Client: The site includes the only tryptophan of the target, a bacterial DUF2171 domain-containing protein.

The target sequence is: MVDTSRIKEHMPVVGSDGGHVGTVDHLDGQRIKLTASDPDAGGHHHFIHIDSIASIEGGQVRLNRTTAQAKDEWATA

The starting minibinder, 92 residues long, is: SSHKYISVELRRGNRTLVMELEDGIAGLFIYREEGGRRRLDRLVMIEVSPDISVDEIIRRVRDRLERRGVDVSEEDFNEIMEMFRRAWRRQQ

Computed backbone of the complex, before any changes:
Amino acid sequence: MVDTSRIKEHMPVVGSDGGHVGTVDHLDGQRIKLTASDPDAGGHHHFIHIDSIASIEGGQVRLNRTTAQAKDEWATA
Amino acid sequence: SSHKYISVELRRGNRTLVMELEDGIAGLFIYREEGGRRRLDRLVMIEVSPDISVDEIIRRVRDRLERRGVDVSEEDFNEIMEMFRRAWRRQQ
């Protein structure tokens, strides 16, 4: 079980392949809300479900899916 | 009205489907059982407005599954969505 209390604003979110997915805005229930200002966000907030998280280490959130999969699965606001 | 929290679950062998609505985001999760652990296999999520109908939520989830090539049988989809409709009605 990943300790979601370690998720902080401004942390990068990366795929299992190390690619950039987004930047943490805040934890919103069972989802991480990503900033709309991130270069990969296209001006929209995106949401990553916490069951997609592999680890929270070194000041970043690493997912258990590739970058492409994460962007395919995320919700967009 | 404000968004509801709903979570319904359908088990099929080593797969578990979960349909969830939380804080304006609807999602269909497909988990796979692996050695006594549940691993998220596939997921579709959509943002929904507070006044959306339950039928529109279901339609959008189906459309997203189709666009992403996520394989869920009609029978399983209909069953979990009927559970979702019942849970939705209980909260109205």

How do they meet?

Consultant: Every structure and outcome here is computed, and none is confirmed by experiment. That tryptophan, target W74, lies against binder M45. The binder mainly uses its strands to cover a surface where target F47, H49 and A75 sit among the charged R31, D51, R65 and E73.

Client: Is predicted binding preserved, improved, or reduced following D23G?

Consultant: Preserved. Binder D23 sits in a loop near target D28, another negative charge. Glycine removes that pairing and makes no steady contact, while binder L43 gains packing against target E73. Any relief from repulsion brings no clear benefit, so the starting design remains the parent, the one each mutation is made on.

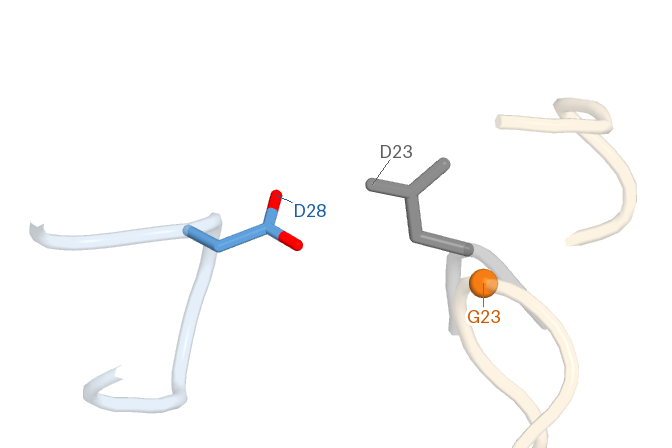
D23G is shown near target D28, with the old side chain gray, the new residue orange and the target blue. In every panel, a dashed line is a polar contact in that particular model; the text goes by what most predictions agree on, which may be fewer bonds.

Client: Does I25V improve predicted binding, or is it a liability?

Consultant: It's a liability. On strand 3, binder I25 rests against target R31, F47 and A75. Valine, one carbon smaller, keeps R31 and A75 but loses F47, which suggests that reaching this ring matters. I25 stays.

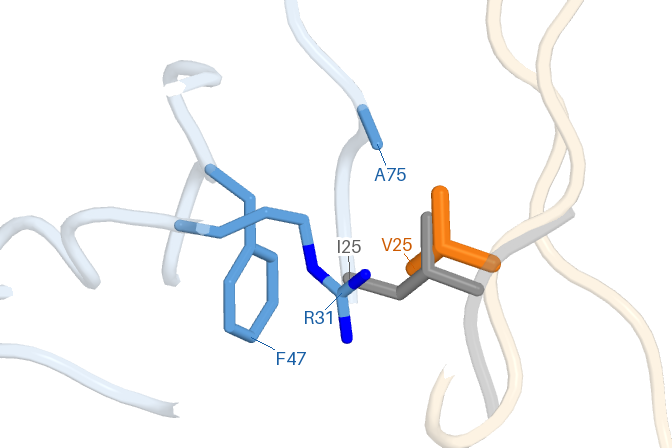
I25V is shown with target R31, F47 and A75.

Client: Tell me what Y31Q does to expected affinity.

Consultant: It lowers it sharply. Binder Y31, on strand 3, both hydrogen-bonds to target D51 and lies against it. The variant has no reliably modelled pose. Glutamine can also donate a hydrogen bond, so the ring's reach and rigidity may be what is missing.

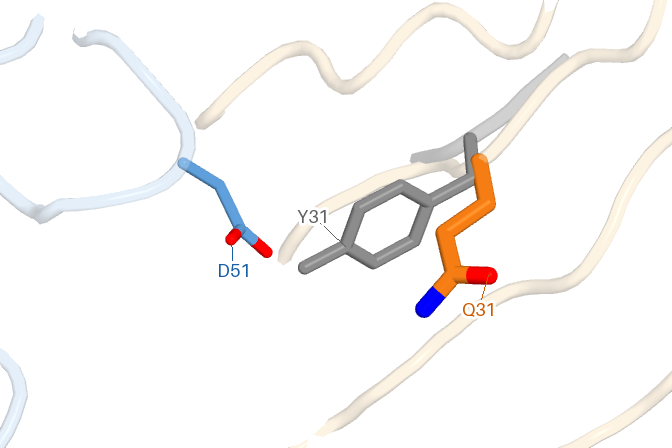
Y31Q is laid onto the parent's pose beside target D51.

Client: Does R42P give better predicted affinity than the parent has?

Consultant: No, far poorer. Binder R42, on strand 4, only grazes target R65 and E73, yet with proline the binder cannot be placed confidently. Proline lacks a backbone NH and fits strands badly, so it may distort the stretch where binder L40 and D41 make backbone hydrogen bonds to target R65.

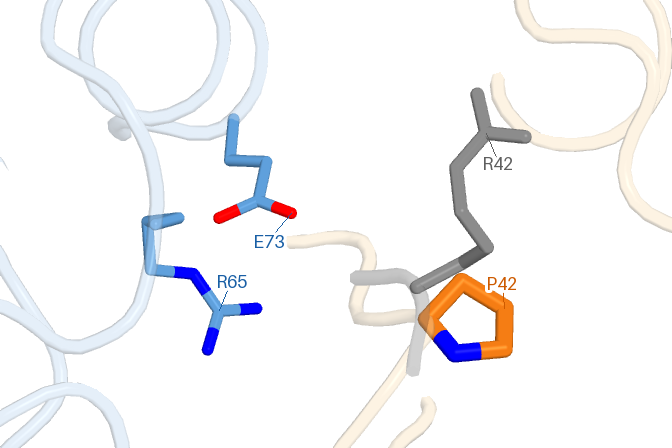
R42P is shown with target R65 and E73.

Client: How does M45L alter the modelled interaction?

Consultant: The interaction is diminished. Binder M45 extends from strand 4 to target H49, W74 and A75, and leucine retains only W74 and A75. Both side chains are hydrophobic, so leucine's shorter, branched shape is the likely problem. The parent is unchanged.

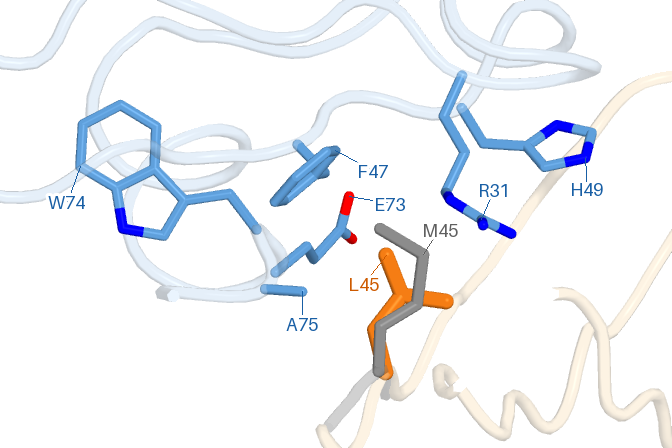
M45L is shown with target residues including H49, W74 and A75.

Client: After L43H, how well is the binder expected to bind?

Consultant: Probably much better than before. Binder L43, on strand 4, hardly reaches target H49 and E73. Histidine settles against E73 and hydrogen-bonds to target R65, although binder L40 stops packing against that arginine. A polar ring seems to suit these charged neighbours better than a hydrocarbon does. This variant becomes the parent.

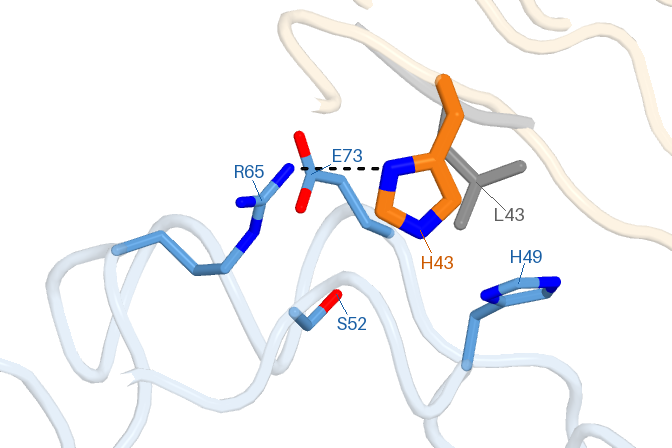
L43H is shown with target H49, S52, R65 and E73.

Client: Following E47K, is computed binding preserved, improved, or reduced?

Consultant: Improved. Either side chain at this strand 4 position lies against target A77, and binder E22 now also packs against target R31. A77 ends the target chain, so lysine may suit its terminal carboxylate better than glutamate does, though no salt bridge appears there. E47K joins L43H in the parent.

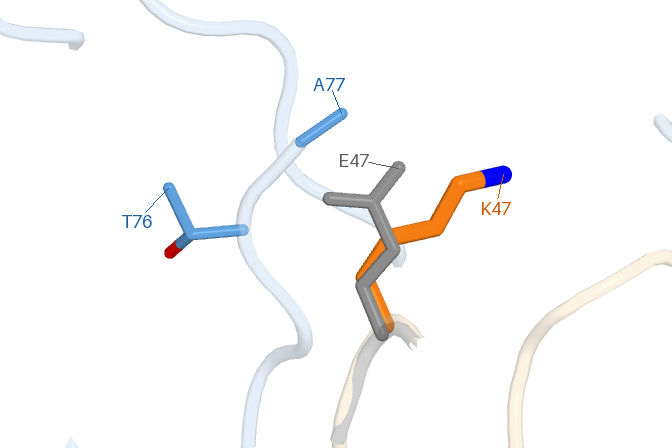
E47K is shown with target T76 and A77.

Client: Is M45F predicted to improve binding, or to be a liability?

Consultant: A severe liability. In this parent, binder M45 touches target I48, H49, W74 and A75. Phenylalanine keeps only H49 and A75, and binder H43 loses its hydrogen bond to target R65. The rigid ring probably cannot follow methionine's path, and may shift the strand.

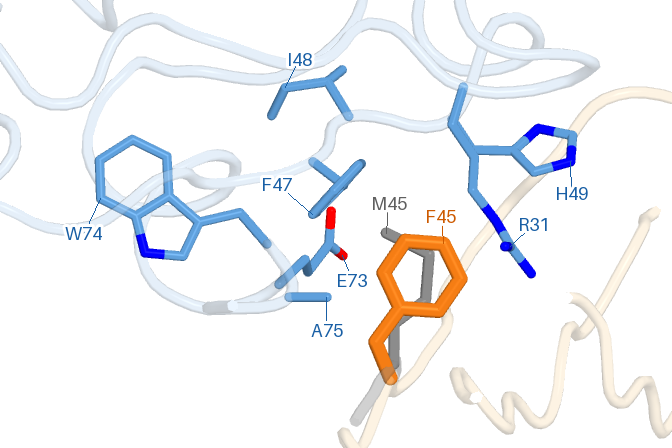
M45F is shown with target residues including I48, H49, W74 and A75.

Client: What does L40Y do to predicted affinity?

Consultant: It lowers it greatly. Binder L40, on strand 4, sits against target D51. With tyrosine there is no trustworthy pose from which to read contacts, so crowding by the larger side chain is only a guess.

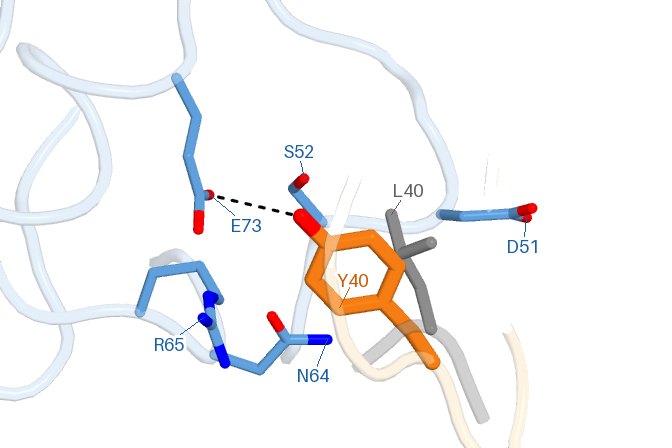
L40Y is shown with target D51, S52, N64, R65 and E73.

Client: Does L40F give better expected affinity than the parent has?

Consultant: No, poorer. Phenylalanine keeps target D51, adds H49 and S52, and makes a backbone hydrogen bond to R65, while binder E20 gains a salt bridge to target R31. However, binder H43 loses its bond to R65, and binder E22 loses its backbone bond and packing with R31. Fitting the ring in apparently costs more elsewhere than it gains locally. L40 stays.

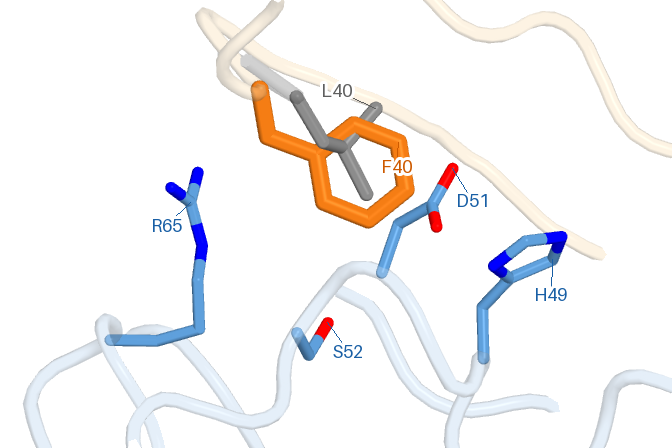
L40F is shown with target H49, D51, S52 and R65.

Client: State how I25Y alters the computed interaction.

Consultant: It is greatly diminished. Tyrosine meets target R31, F47 and A75 just as isoleucine does, but binder E22 loses its backbone bond and packing with R31, and binder M45 loses target I48. The ring may push its neighbours away. Since valine also falls short, this spot appears selective for size.

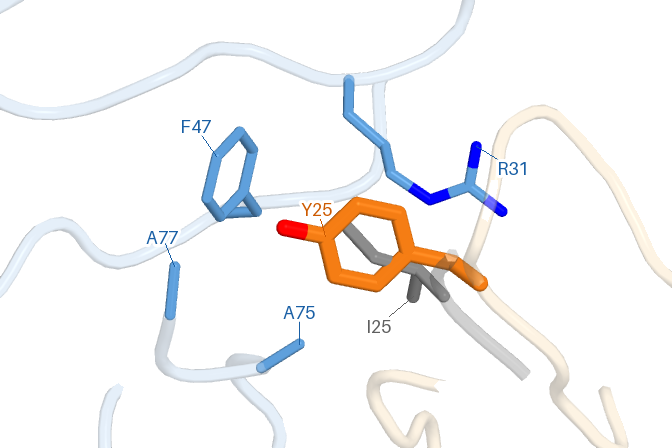
I25Y is shown with target R31, F47, A75 and A77.

Client: After M45L, now alongside H43 and K47, how well is the binder predicted to bind?

Consultant: Probably far less well than before. Of methionine's target partners, I48, H49, W74 and A75, leucine holds only A75. Binder H43 also loses its bond to target R65, and binder E22 its packing against target R31. The penalty is larger than it was earlier, perhaps because this parent has the H43 bond to lose.

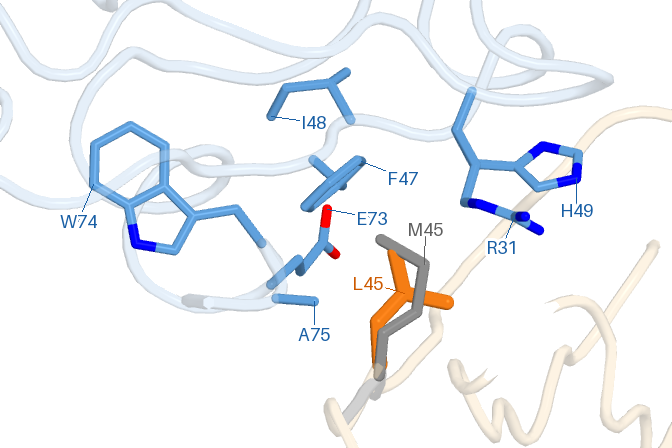
M45L is shown among target residues including I48, H49, W74 and A75.

Client: Is modelled binding preserved, improved, or reduced following H43G?

Consultant: Reduced, by a wide margin. Without a side chain, the position loses its hydrogen bond to target R65 and only brushes E73. Binder L40 regains its packing against R65, which does not compensate. This suggests that histidine contributes through its own contacts, beyond simply replacing leucine.

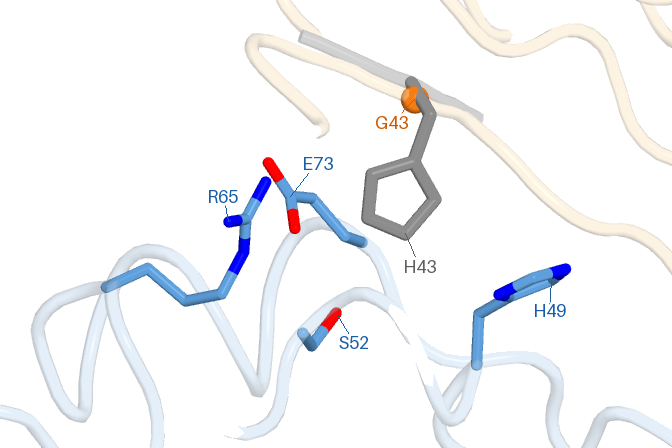
H43G is shown with target H49, S52, R65 and E73.

Client: Does F29N improve expected binding, or is it a liability?

Consultant: It's a liability. Binder F29, on strand 3, lies against target H49, and asparagine hydrogen-bonds to it instead. Binder E20 gains a bond to H49 and a salt bridge to target R31, and binder E22 bonds to the backbone of target Q30. But E22 gives up its backbone bond and packing with R31, and binder H43 its bond to target R65. The new polar contacts seem not to repay those losses and the missing ring. F29 stays.

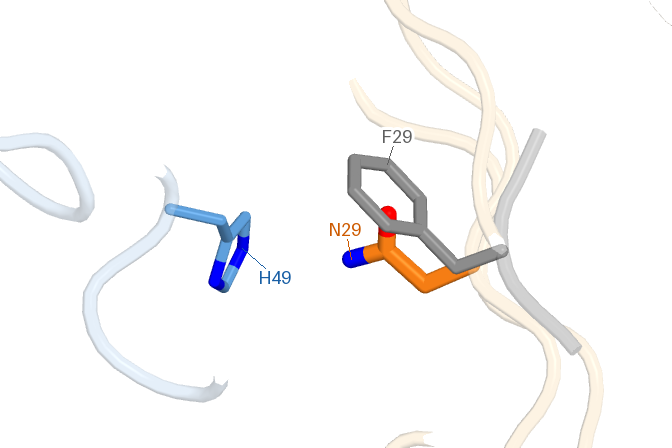
F29N is shown with target H49.

Client: Tell me what M45Q does to predicted affinity.

Consultant: It raises it. Glutamine gives up methionine's packing against target I48, H49 and W74 but keeps A75, and it hydrogen-bonds to target R31 and the backbones of F47 and E73. It is flexible and of similar length to methionine, and its amide probably satisfies polar groups that methionine, leucine and phenylalanine cannot. Binder E22 loses its backbone bond and packing with R31 here too, so those losses alone are unlikely to explain the earlier setbacks. M45Q is carried forward.

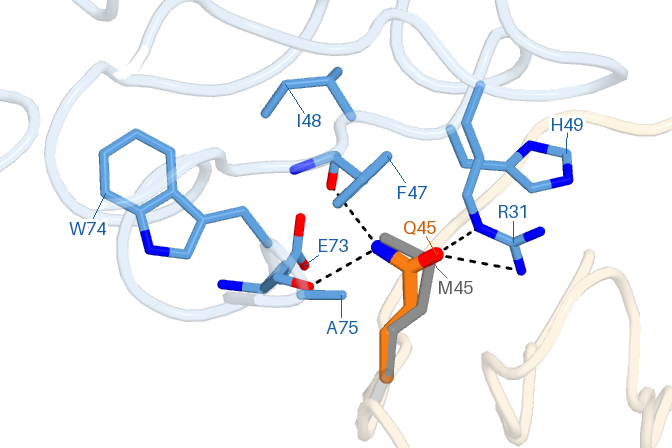
M45Q is shown with target residues including R31, F47, E73 and A75.

Client: Does L40H give better computed affinity than this parent has?

Consultant: No, far poorer. Binder L40 still rests against target D51, whereas the histidine variant finds no dependable pose, so contacts cannot explain the result. Histidine, tyrosine and phenylalanine all trail leucine here, which hints that rings fit poorly, especially polar ones.

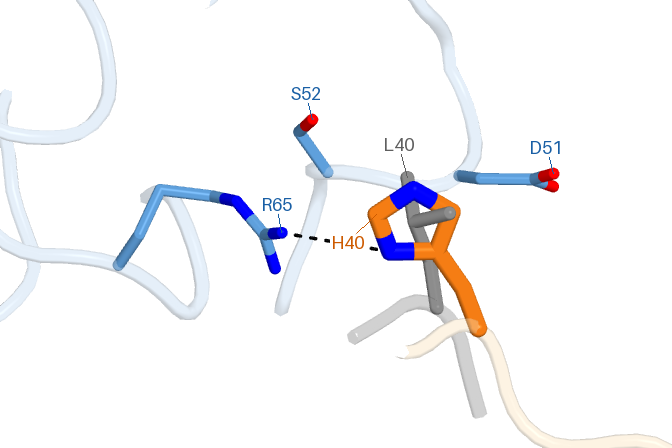
L40H is shown with target D51, S52 and R65.

Client: Which design is best overall?

Consultant: The one carrying L43H, M45Q and E47K. It is predicted to bind far better than the start, and its interface is modelled with confidence.

Its sequence is: SSHKYISVELRRGNRTLVMELEDGIAGLFIYREEGGRRRLDRHVQIKVSPDISVDEIIRRVRDRLERRGVDVSEEDFNEIMEMFRRAWRRQQ

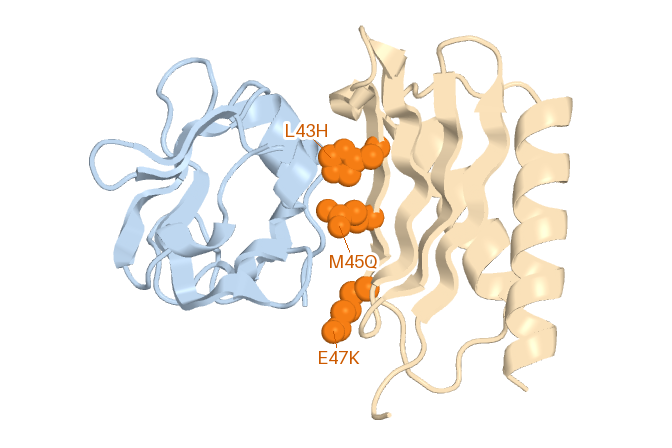
The final complex has the target in pale blue and the binder in pale orange, with binder H43, Q45 and K47 as orange spheres.

Client: What does this target want from a binder?

Consultant: On strand 4, the predictions favor polar side chains matched to particular partners: histidine at 43 for target R65 and E73, glutamine at 45 for target R31 and nearby backbone, and lysine over glutamate at 47, beside the target's last residue.

Around these, they favor keeping binder I25 against target F47, the ring of binder F29 against target H49, and binder Y31 and L40 against target D51. Salt bridges from binder E22 to target R31 and from binder R68 to target D72 also persist, as does binder D41's backbone bond to target R65, though no variant mutates those residues.

The predictions disfavor proline at 42, glycine at 43, rings at 40, leucine or phenylalanine at 45, valine or tyrosine at 25, and amides in place of the rings at 29 and 31. They also favor judging a new contact by what it displaces: every variant that loses the hydrogen bond from binder H43 to target R65 fares worse than its parent.